# Design review: a minibinder against ribonuclease P subunit p14

The target is ribonuclease P protein subunit p14 from Gadoidei, the cods and their relatives. Its site combines a strand near the N-terminus, a neighbouring helix and the surrounding loops. All structures and effects described here come from computation, not experiment.

Target sequence: MQPAIFERVVVKNSPVYQYMKVSLVLEHVQTKLTAVELKHLITTGLKSLYGEVGAAFPFDLLTFEEDTLTAVLRVYSRGLVRLWSSLTLLGFFQQQRCAFRVLQVSPYLLSLTGNSRDLTLD

Starting binder, 92 residues: DDDDEEIEIYTYRLDLGSRGTVFLIMMRADDDDDDEEERELVAILKDPDGKPIKAEVEYESAEDYPDIEDEEEIEAYMLDLVEEAEAEAAAN

In silico complex, binder last:
């Protein structure tokens, strides 16, 4: 039995930036993680997959909710596949199992608000 | 014009239990400079514990690049990656 899960994202009229809403799932739910540690973890994934060139790929961590481990990332549209792949590669944080879940991808920041009261970010 | 560019990203996951999990992330982008099409393919194999075993990045123009709309071809590509990794593990 070999289940396959297929997901498709289409970006038309490629804006300069894409926004990704992600959550980090940790094996030990009591583990705390700061925004600095999250950005470093993601950079480690980029470096693991793309080498020193990957370490130089720019992305921004726009928001991070420590209670839910939910973040909004910004990246150039051409870098979206690299960021997505690097998040997919990551499987461990401080020797405990982890996984990123990509919740939403959009060229528009406001479309990423689920139940959020924050409608504007700079 | 700058508004002609389109980027498509496809992600695929194949769970093979004790053999691990394969992920394929594919990007296709049309530039407005003639018919040039940019492609990037990233393949990732993780063991059952989630540890990455193998990761490959390939760019453009490969005739071996699977058709992003042909699910049978995609699955065969992903299975070949697992078989490759198993063959490498068996070689000392």
């Amino acid at each position: 039995m070999q289940p396959a899960i297929f997901e498709r994202v289409v970006v038309k009229n490629s804006p300069v930036y894409q926004y990704m809403k992600v959550s980090l799932v940790l094996e030990h739910v009591q583990t705390k993680l700061t925004a600095v540690e999250l950005k470093h973890l993601i950079t480690t994934g980029l470096k693991s997959l793309y080498g020193e060139v990957g370490a130089a790929f720019p992305f921004d961590l726009l928001t991070f909710e420590e209670d839910t481990l939910t973040a909004v990332l910004r990246v150039y549209s051409r870098g979206l596949v690299r960021l997505w792949s690097s998040l997919t590669l990551l499987g461990f944080f401080q020797q405990q199992r982890c996984a990123f879940r990509v919740l939403q991808v959009s060229p528009y920041l406001l479309s990423l608000t689920g139940n959020s009261r924050d409608l504007t970010l700079d | 014009d700058d508004d002609d560019e389109e980027i498509e990203i496809y992600t695929y996951r194949l769970d093979l239990g004790s053999r691990g999990t394969v992920f394929l992330i594919m990007m296709r982008a049309d530039d407005d400079d003639d018919d040039e099409e940019e492609r990037e393919l990233v393949a990732i194999l993780k063991d059952p514990d989630g540890k990455p075993i193998k990761a490959e990045v390939e760019y453009e123009s490969a005739e071996d690049y699977p058709d992003i709309e042909d699910e049978e071809e995609i699955e065969a590509y992903m299975l070949d990656l697992v078989e490759e990794a198993e063959a490498e593990a068996a070689a000392n």

The binder's first strand pairs with the target strand I5–V11, while its second and third cover the target helix S77–L89. Each step modifies the current lead, the best design so far. Residues belong to the binder unless assigned to the target.

## Step 1: D3E/L16I/I44V/E71D

Loop residue D3 has no stable contact, L16 meets target Q2, I44 rests on target T88 and L89, and E71 touches target F6. Against the starting design, the substitutions are predicted to leave a poorer binder and are dropped. E3 gains a backbone hydrogen bond to target N13, but the contacts with target Q2, T88 and F6 at the other substituted positions disappear, which may outweigh it.

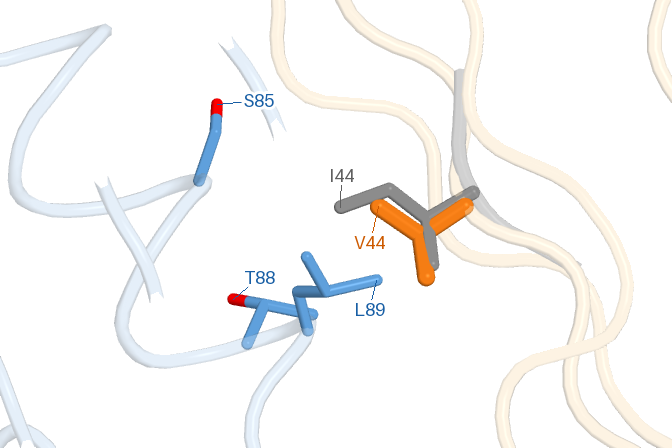
I44V beside target S85, T88 and L89, with the old side chain gray, the new one orange and target residues blue. The close-ups each come from a single predicted structure, whose polar contacts are dashed; some don't hold up in repeat predictions, and the text doesn't count them.

## Step 2: K46G/A55V

On strand 3, K46 lies against target L89 and hydrogen-bonds to the backbone of target T88 and L90. A55 grazes target L49 and L89. The predicted interaction loses a great deal of strength, and the pair is discarded. No reliable pose emerges. Glycine cannot replace lysine's bonds at the helix end, though crowding by valine could also contribute.

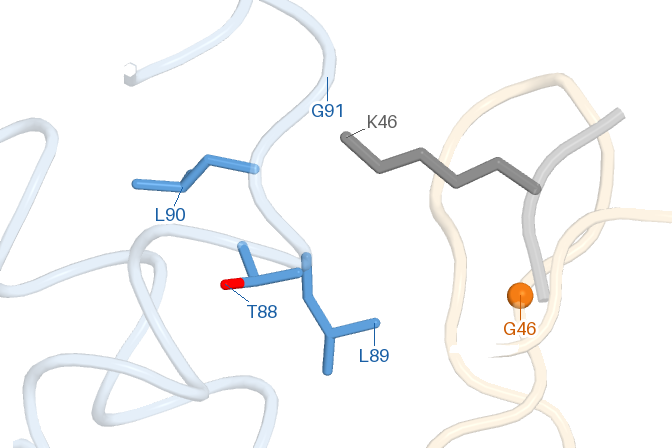
K46G beside target T88, L89, L90 and G91.

## Step 3: Y10D/I25F

Y10, on strand 1, lies against target R8, and I25, on strand 2, against target S85 and T88. With these substitutions, binding should strengthen, making this the current lead. D10 forms a salt bridge with target R8, and F25 extends to target W84. Complementary charge and broader hydrophobic cover are both plausible causes.

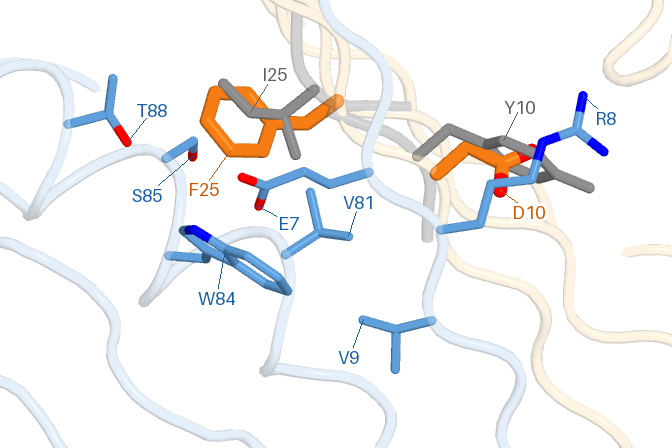
Y10D and I25F with target R8, W84, S85 and T88.

## Step 4: F25L/E40Y/I68V

F25 covers target W84, S85 and T88. E40 hydrogen-bonds to target Y50 and pairs with target R82, while I68's backbone bonds to target R8. The predicted effect on binding is negative, so the lead stays. L25 loses target T88, and V68 loses its bond. Y40 reaches target V81 and the backbone of target R82 but gives up both original polar links, probably a poor trade.

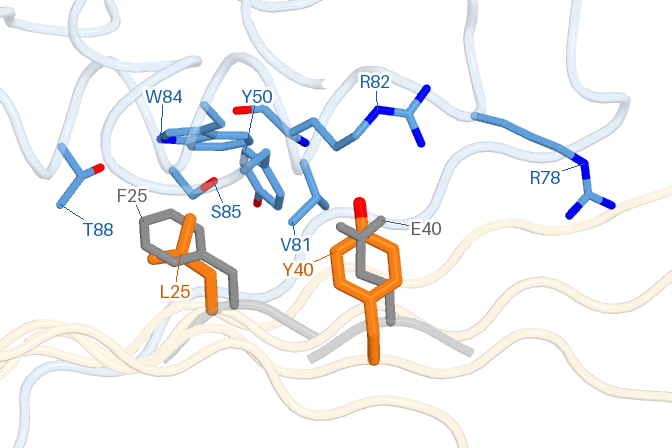
F25L and E40Y with target Y50, V81, R82, W84, S85 and T88.

## Step 5: E6D/T11I

On strand 1, E6 touches target K12, while T11 contacts target W84 and bonds to the backbone of target E7. Predicted binding is essentially unchanged, and neither substitution is kept here. D6 makes only glancing contacts. I11 retains the strand pairing and the tryptophan contact, suggesting that threonine's hydroxyl is dispensable.

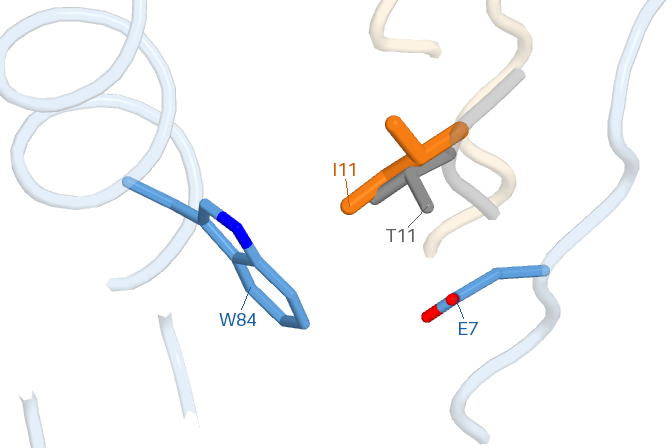
T11I with target E7 and W84.

## Step 6: E5Y/E71L

E5 pairs through its backbone with target N13 and S14, and E71 has no stable contact in this lead. The variant keeps about the same predicted strength and is not adopted. Y5 exchanges those bonds for contact with target R78, perhaps an even trade, while L71 stays clear of the target.

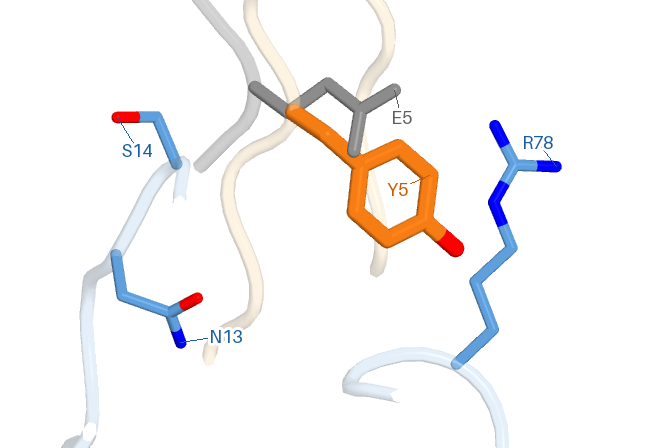
E5Y with target N13, S14 and R78.

## Step 7: L16V/I68T

L16 brushes target M1, and I68 has its backbone bond to target R8. Binding should persist much as before, so the lead stands. V16 loses its contact and T68 only skims the arginine, suggesting that these peripheral contacts contribute little.

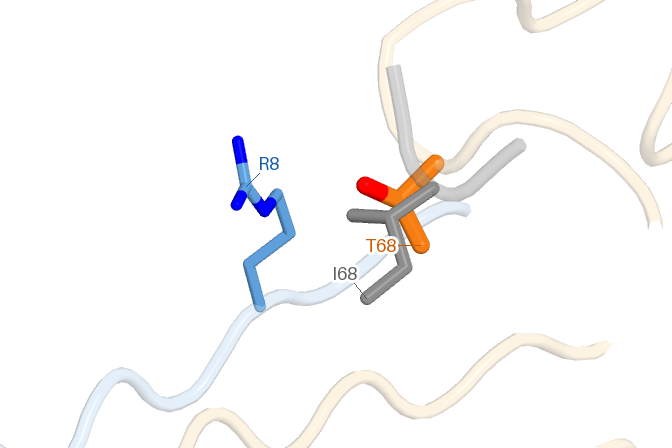
I68T near target R8.

## Step 8: I68V/E71D/I74R

Of these residues, only I68 holds the target, at its R8. E71 and I74 sit on the binder's helix. The computed effect is neutral, and the lead is retained. None of the replacements makes a lasting contact. This tolerance of I68V points toward positions 25 and 40 for the loss in step 4.

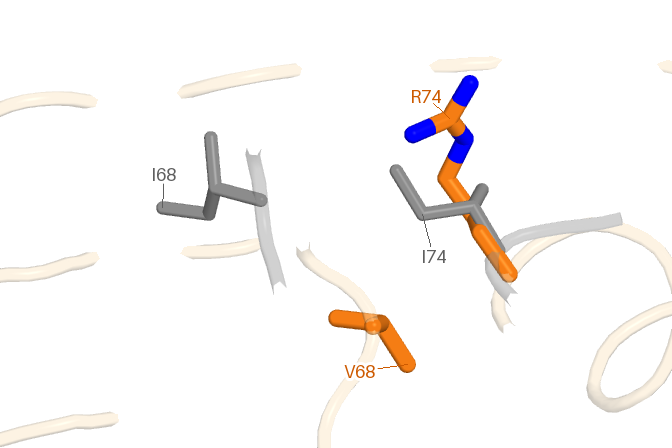
I68V and I74R, with the old binder overlaid on the new pose and no target residue near enough to draw.

## Step 9: I9V/K46Q

I9 pairs with target V9 and rests on target L80 and V81, while K46 binds the helix end. The substitutions are predicted to leave a poorer binder and are dropped. V9 in the binder keeps the same partners, but Q46 retains only the bond to target T88. As in step 2, losing lysine is a likely cause, although the smaller valine may also fit more loosely.

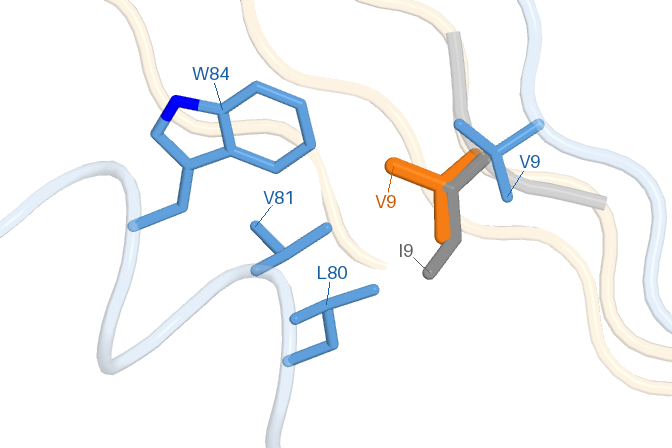
I9V with target V9, L80, V81 and W84.

## Step 10: R13E/F23Y/R28T/I74V

R13 pairs through its backbone with target I5, F23 rests on target T88, and R28 and I74 have no stable partners. The modelled interaction keeps roughly the lead's strength, and nothing is carried forward. E13 and Y23 preserve their contacts, as expected when a bond uses the backbone or a ring replaces a ring.

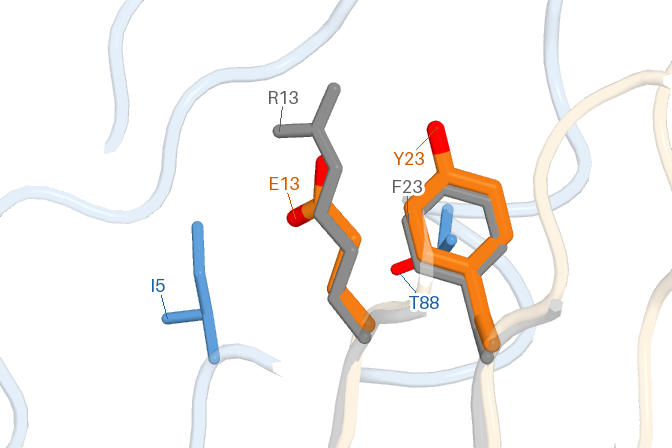
R13E and F23Y with target I5 and T88.

## Step 11: R13E/D49W/A55G/E71K

R13 pairs with target I5, loop residue D49 forms a salt bridge with target R97, A55 grazes target L49 and L89, and E71 is free. Binding should remain about the same, leaving the lead in place. E13 and G55 keep their contacts, while W49 loses the bridge. Either that bridge matters little or a new one, from E69 to target R8, compensates.

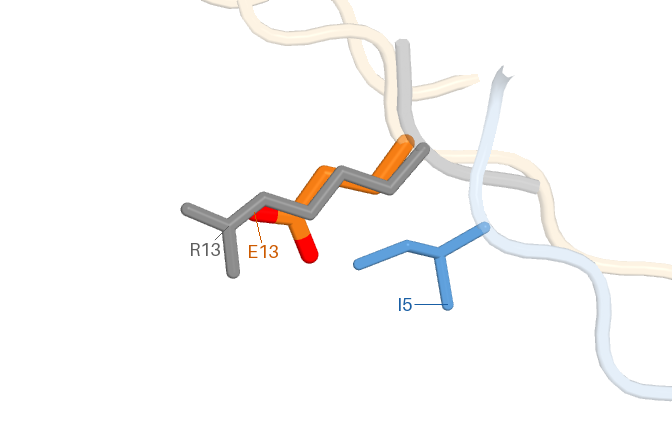
R13E beside target I5.

## Step 12: R13E/A29I/E38I

R13 pairs with target I5, A29 on strand 2 has no stable contact, and E38 on strand 3 forms a salt bridge with target R78. The predicted effect is positive, and this becomes the current lead. E13 keeps its pairing, I29 just reaches target R78, and I38 loses the bridge. These contacts do not explain the gain, though isoleucine's preference for strands may steady the binder's sheet.

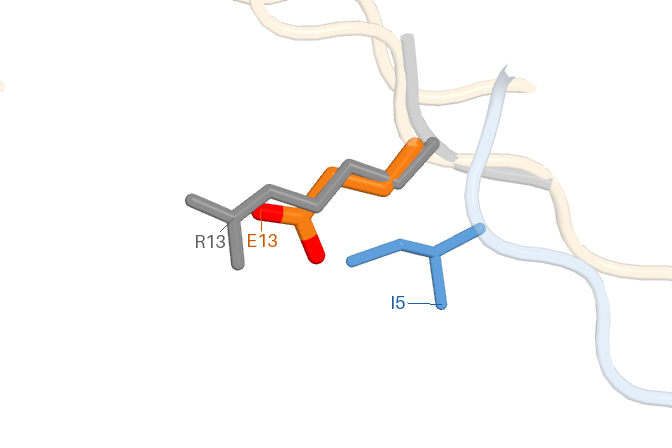
R13E next to target I5.

## Step 13: E5R/D49S/V57Y

E5 and D49 form salt bridges with target R78 and R97, respectively, and V57 on strand 4 touches target L49 and Y50. The substitutions are predicted to leave a poorer binder and are not kept. Both bridges go, and R5, despite new backbone bonds, puts positive charge near target R78. Y57 loses target L49, while E40 loses its bond to target Y50. Repulsion and disturbed packing could both contribute.

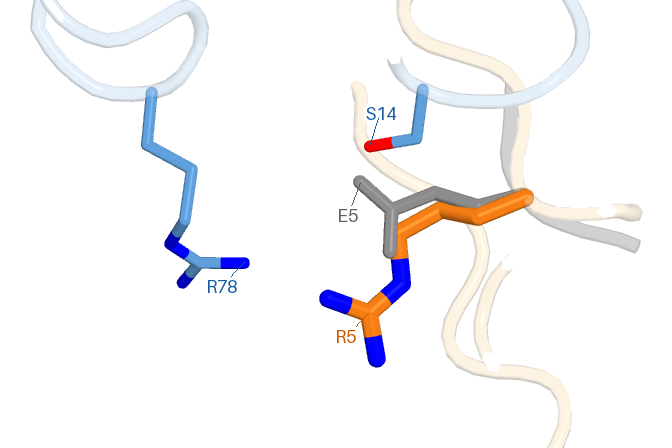
E5R with target S14 and R78.

## Step 14: Y12W/L81F

Y12 lies against target A4 and F6, while helix residue L81 has no stable contact. The predicted interaction stays near the lead's strength, and the pair is set aside. W12 covers the same residues and F81 remains unengaged, so either large aromatic seems to suit position 12.

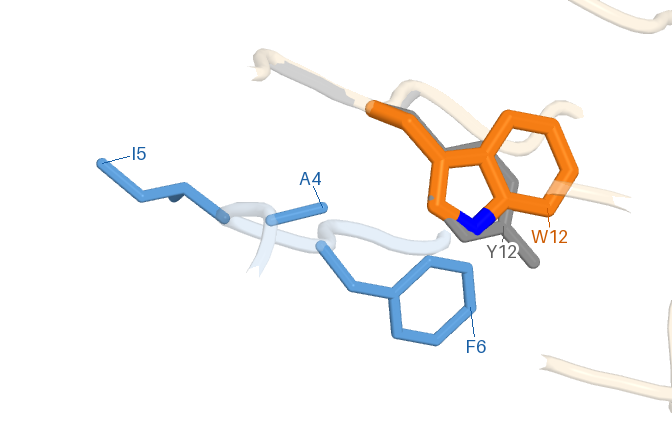
Y12W with target A4, I5 and F6.

## Step 15: I29W/E40V/I44K

I29 grazes target R78, E40 engages target Y50 and V81, and I44 covers target S85, T88 and L89. Binding should weaken sharply, so the lead stays. W29 leans on target R78, V40 loses the tyrosine bond, and K44 offers only a bond to the backbone of target T88. Replacing hydrophobic cover with a charge is a likely cost, and I7 and I9 also lose helix contacts.

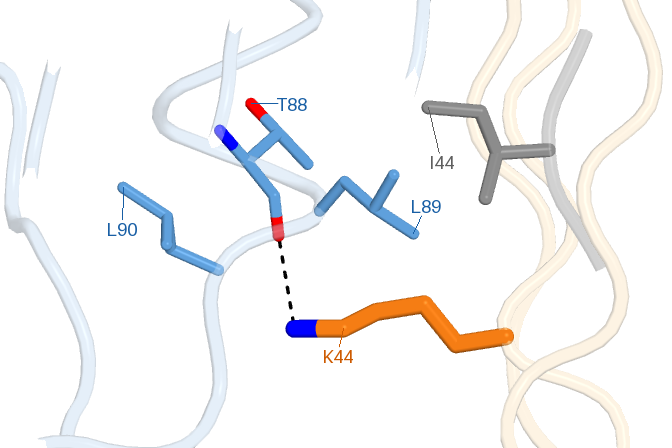
I44K with target T88, L89 and L90, the old binder overlaid on the new pose.

## Step 16: I7S/Y12M

I7 pairs with target V11 and nestles against it and target S77 and R78. Y12 covers target A4 and F6. The computed effect is negative, and the pair is dropped. S7 keeps only the backbone pairing, and M12 loses target A4. Strand pairing apparently needs side-chain packing to support it.

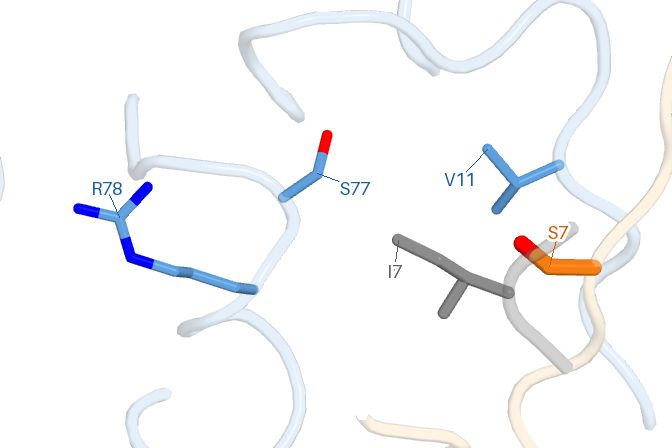
I7S with target V11, S77 and R78.

## Step 17: E13L/F23A/V42A/P52V

E13 pairs with target I5, F23 touches target T88, V42 sits on target L49 and S85, and P52 meets target L89. The substitutions are predicted to leave a poorer binder and are discarded. L13 and V52 keep their partners, but both alanines make only faint contact, probably leaving gaps over the target helix.

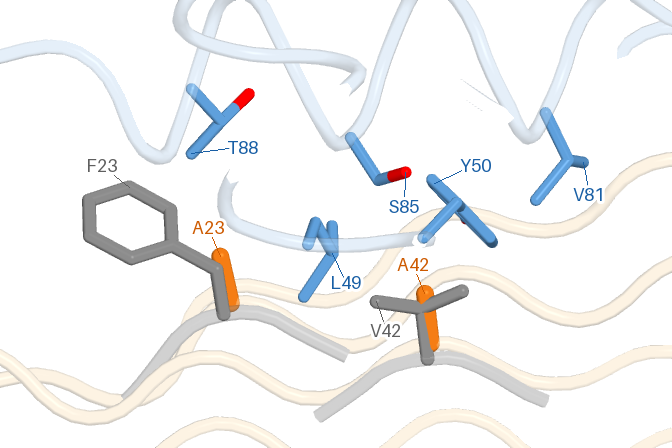
F23A and V42A with target L49, Y50, V81, S85 and T88.

## Step 18: E6D/T11I/Y12W/M27S

E6 touches target V10 and K12, T11 meets target E7 and W84, Y12 covers target A4 and F6, and M27 rests on target V81. The predicted interaction gains strength, and this becomes the current lead. D6 bonds to the backbone of target N13, E5 regains its pairing with target N13 and S14, and the other replacements keep their partners. Longer strand pairing may explain the gain. Only M27S is absent from the earlier neutral variants, but it is never tested alone.

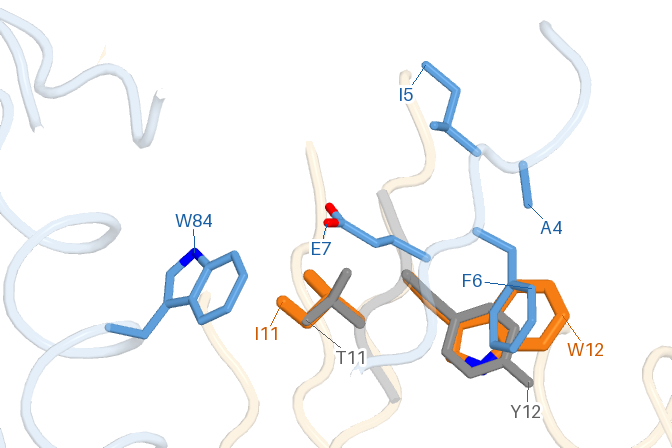
T11I and Y12W with target A4, F6, E7 and W84.

## Step 19: I9Y/D49F/Y59Q/L79V

I9 pairs with target V9 and rests on target L80 and V81. D49 forms a salt bridge with target R97, Y59 hydrogen-bonds to target R82, and L79 touches target M1. Binding should weaken greatly, so the lead stands. Y9 adds a bond to the backbone of target S77, but the salt bridge, the bond to target R82 and the contact with target M1 all go. Tyrosine may be too bulky between strand and helix, though the other losses could share the blame.

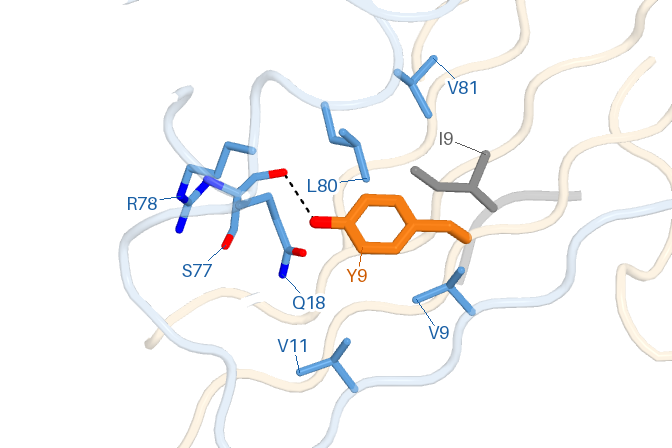
I9Y with target V9, V11, S77, L80 and V81.

## The resulting design

The best design comes from step 18 and carries E6D/Y10D/T11I/Y12W/R13E/I25F/M27S/A29I/E38I. Its modelled interface is confident, and it is predicted to bind far better than the start.

Final binder: DDDDEDIEIDIWELDLGSRGTVFLFMSRIDDDDDDEEIRELVAILKDPDGKPIKAEVEYESAEDYPDIEDEEEIEAYMLDLVEEAEAEAAAN

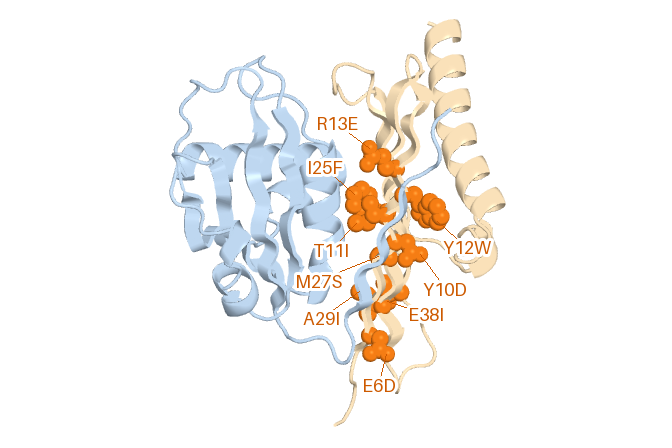
The final complex, with the target pale blue, the binder pale orange and side chains that differ from the start as orange spheres.

## What this target wants

Every step combines substitutions, so individual preferences are inferences. The predictions favor a binder strand that pairs along target I5–S14, with isoleucines at 7 and 9 against the helix, a large aromatic at 12 over target A4 and F6, and threonine or isoleucine at 11 against target W84.

Over the target helix, they favor hydrophobic cover from an aromatic at 23, F25, V42 and I44, with K46 bonding to the backbone at the helix end. Acidic side chains suit the surrounding arginines: D10 for target R8, E40 for target R82 and Y50, and less decisively E5 for target R78. Positions 68, 71 and 74 appear tolerant.

The predictions argue against shrinking the hydrophobic side chains at the centre, putting tyrosine at 9 or a charge at 44, replacing K46 or E40, and placing positive charge beside target R78.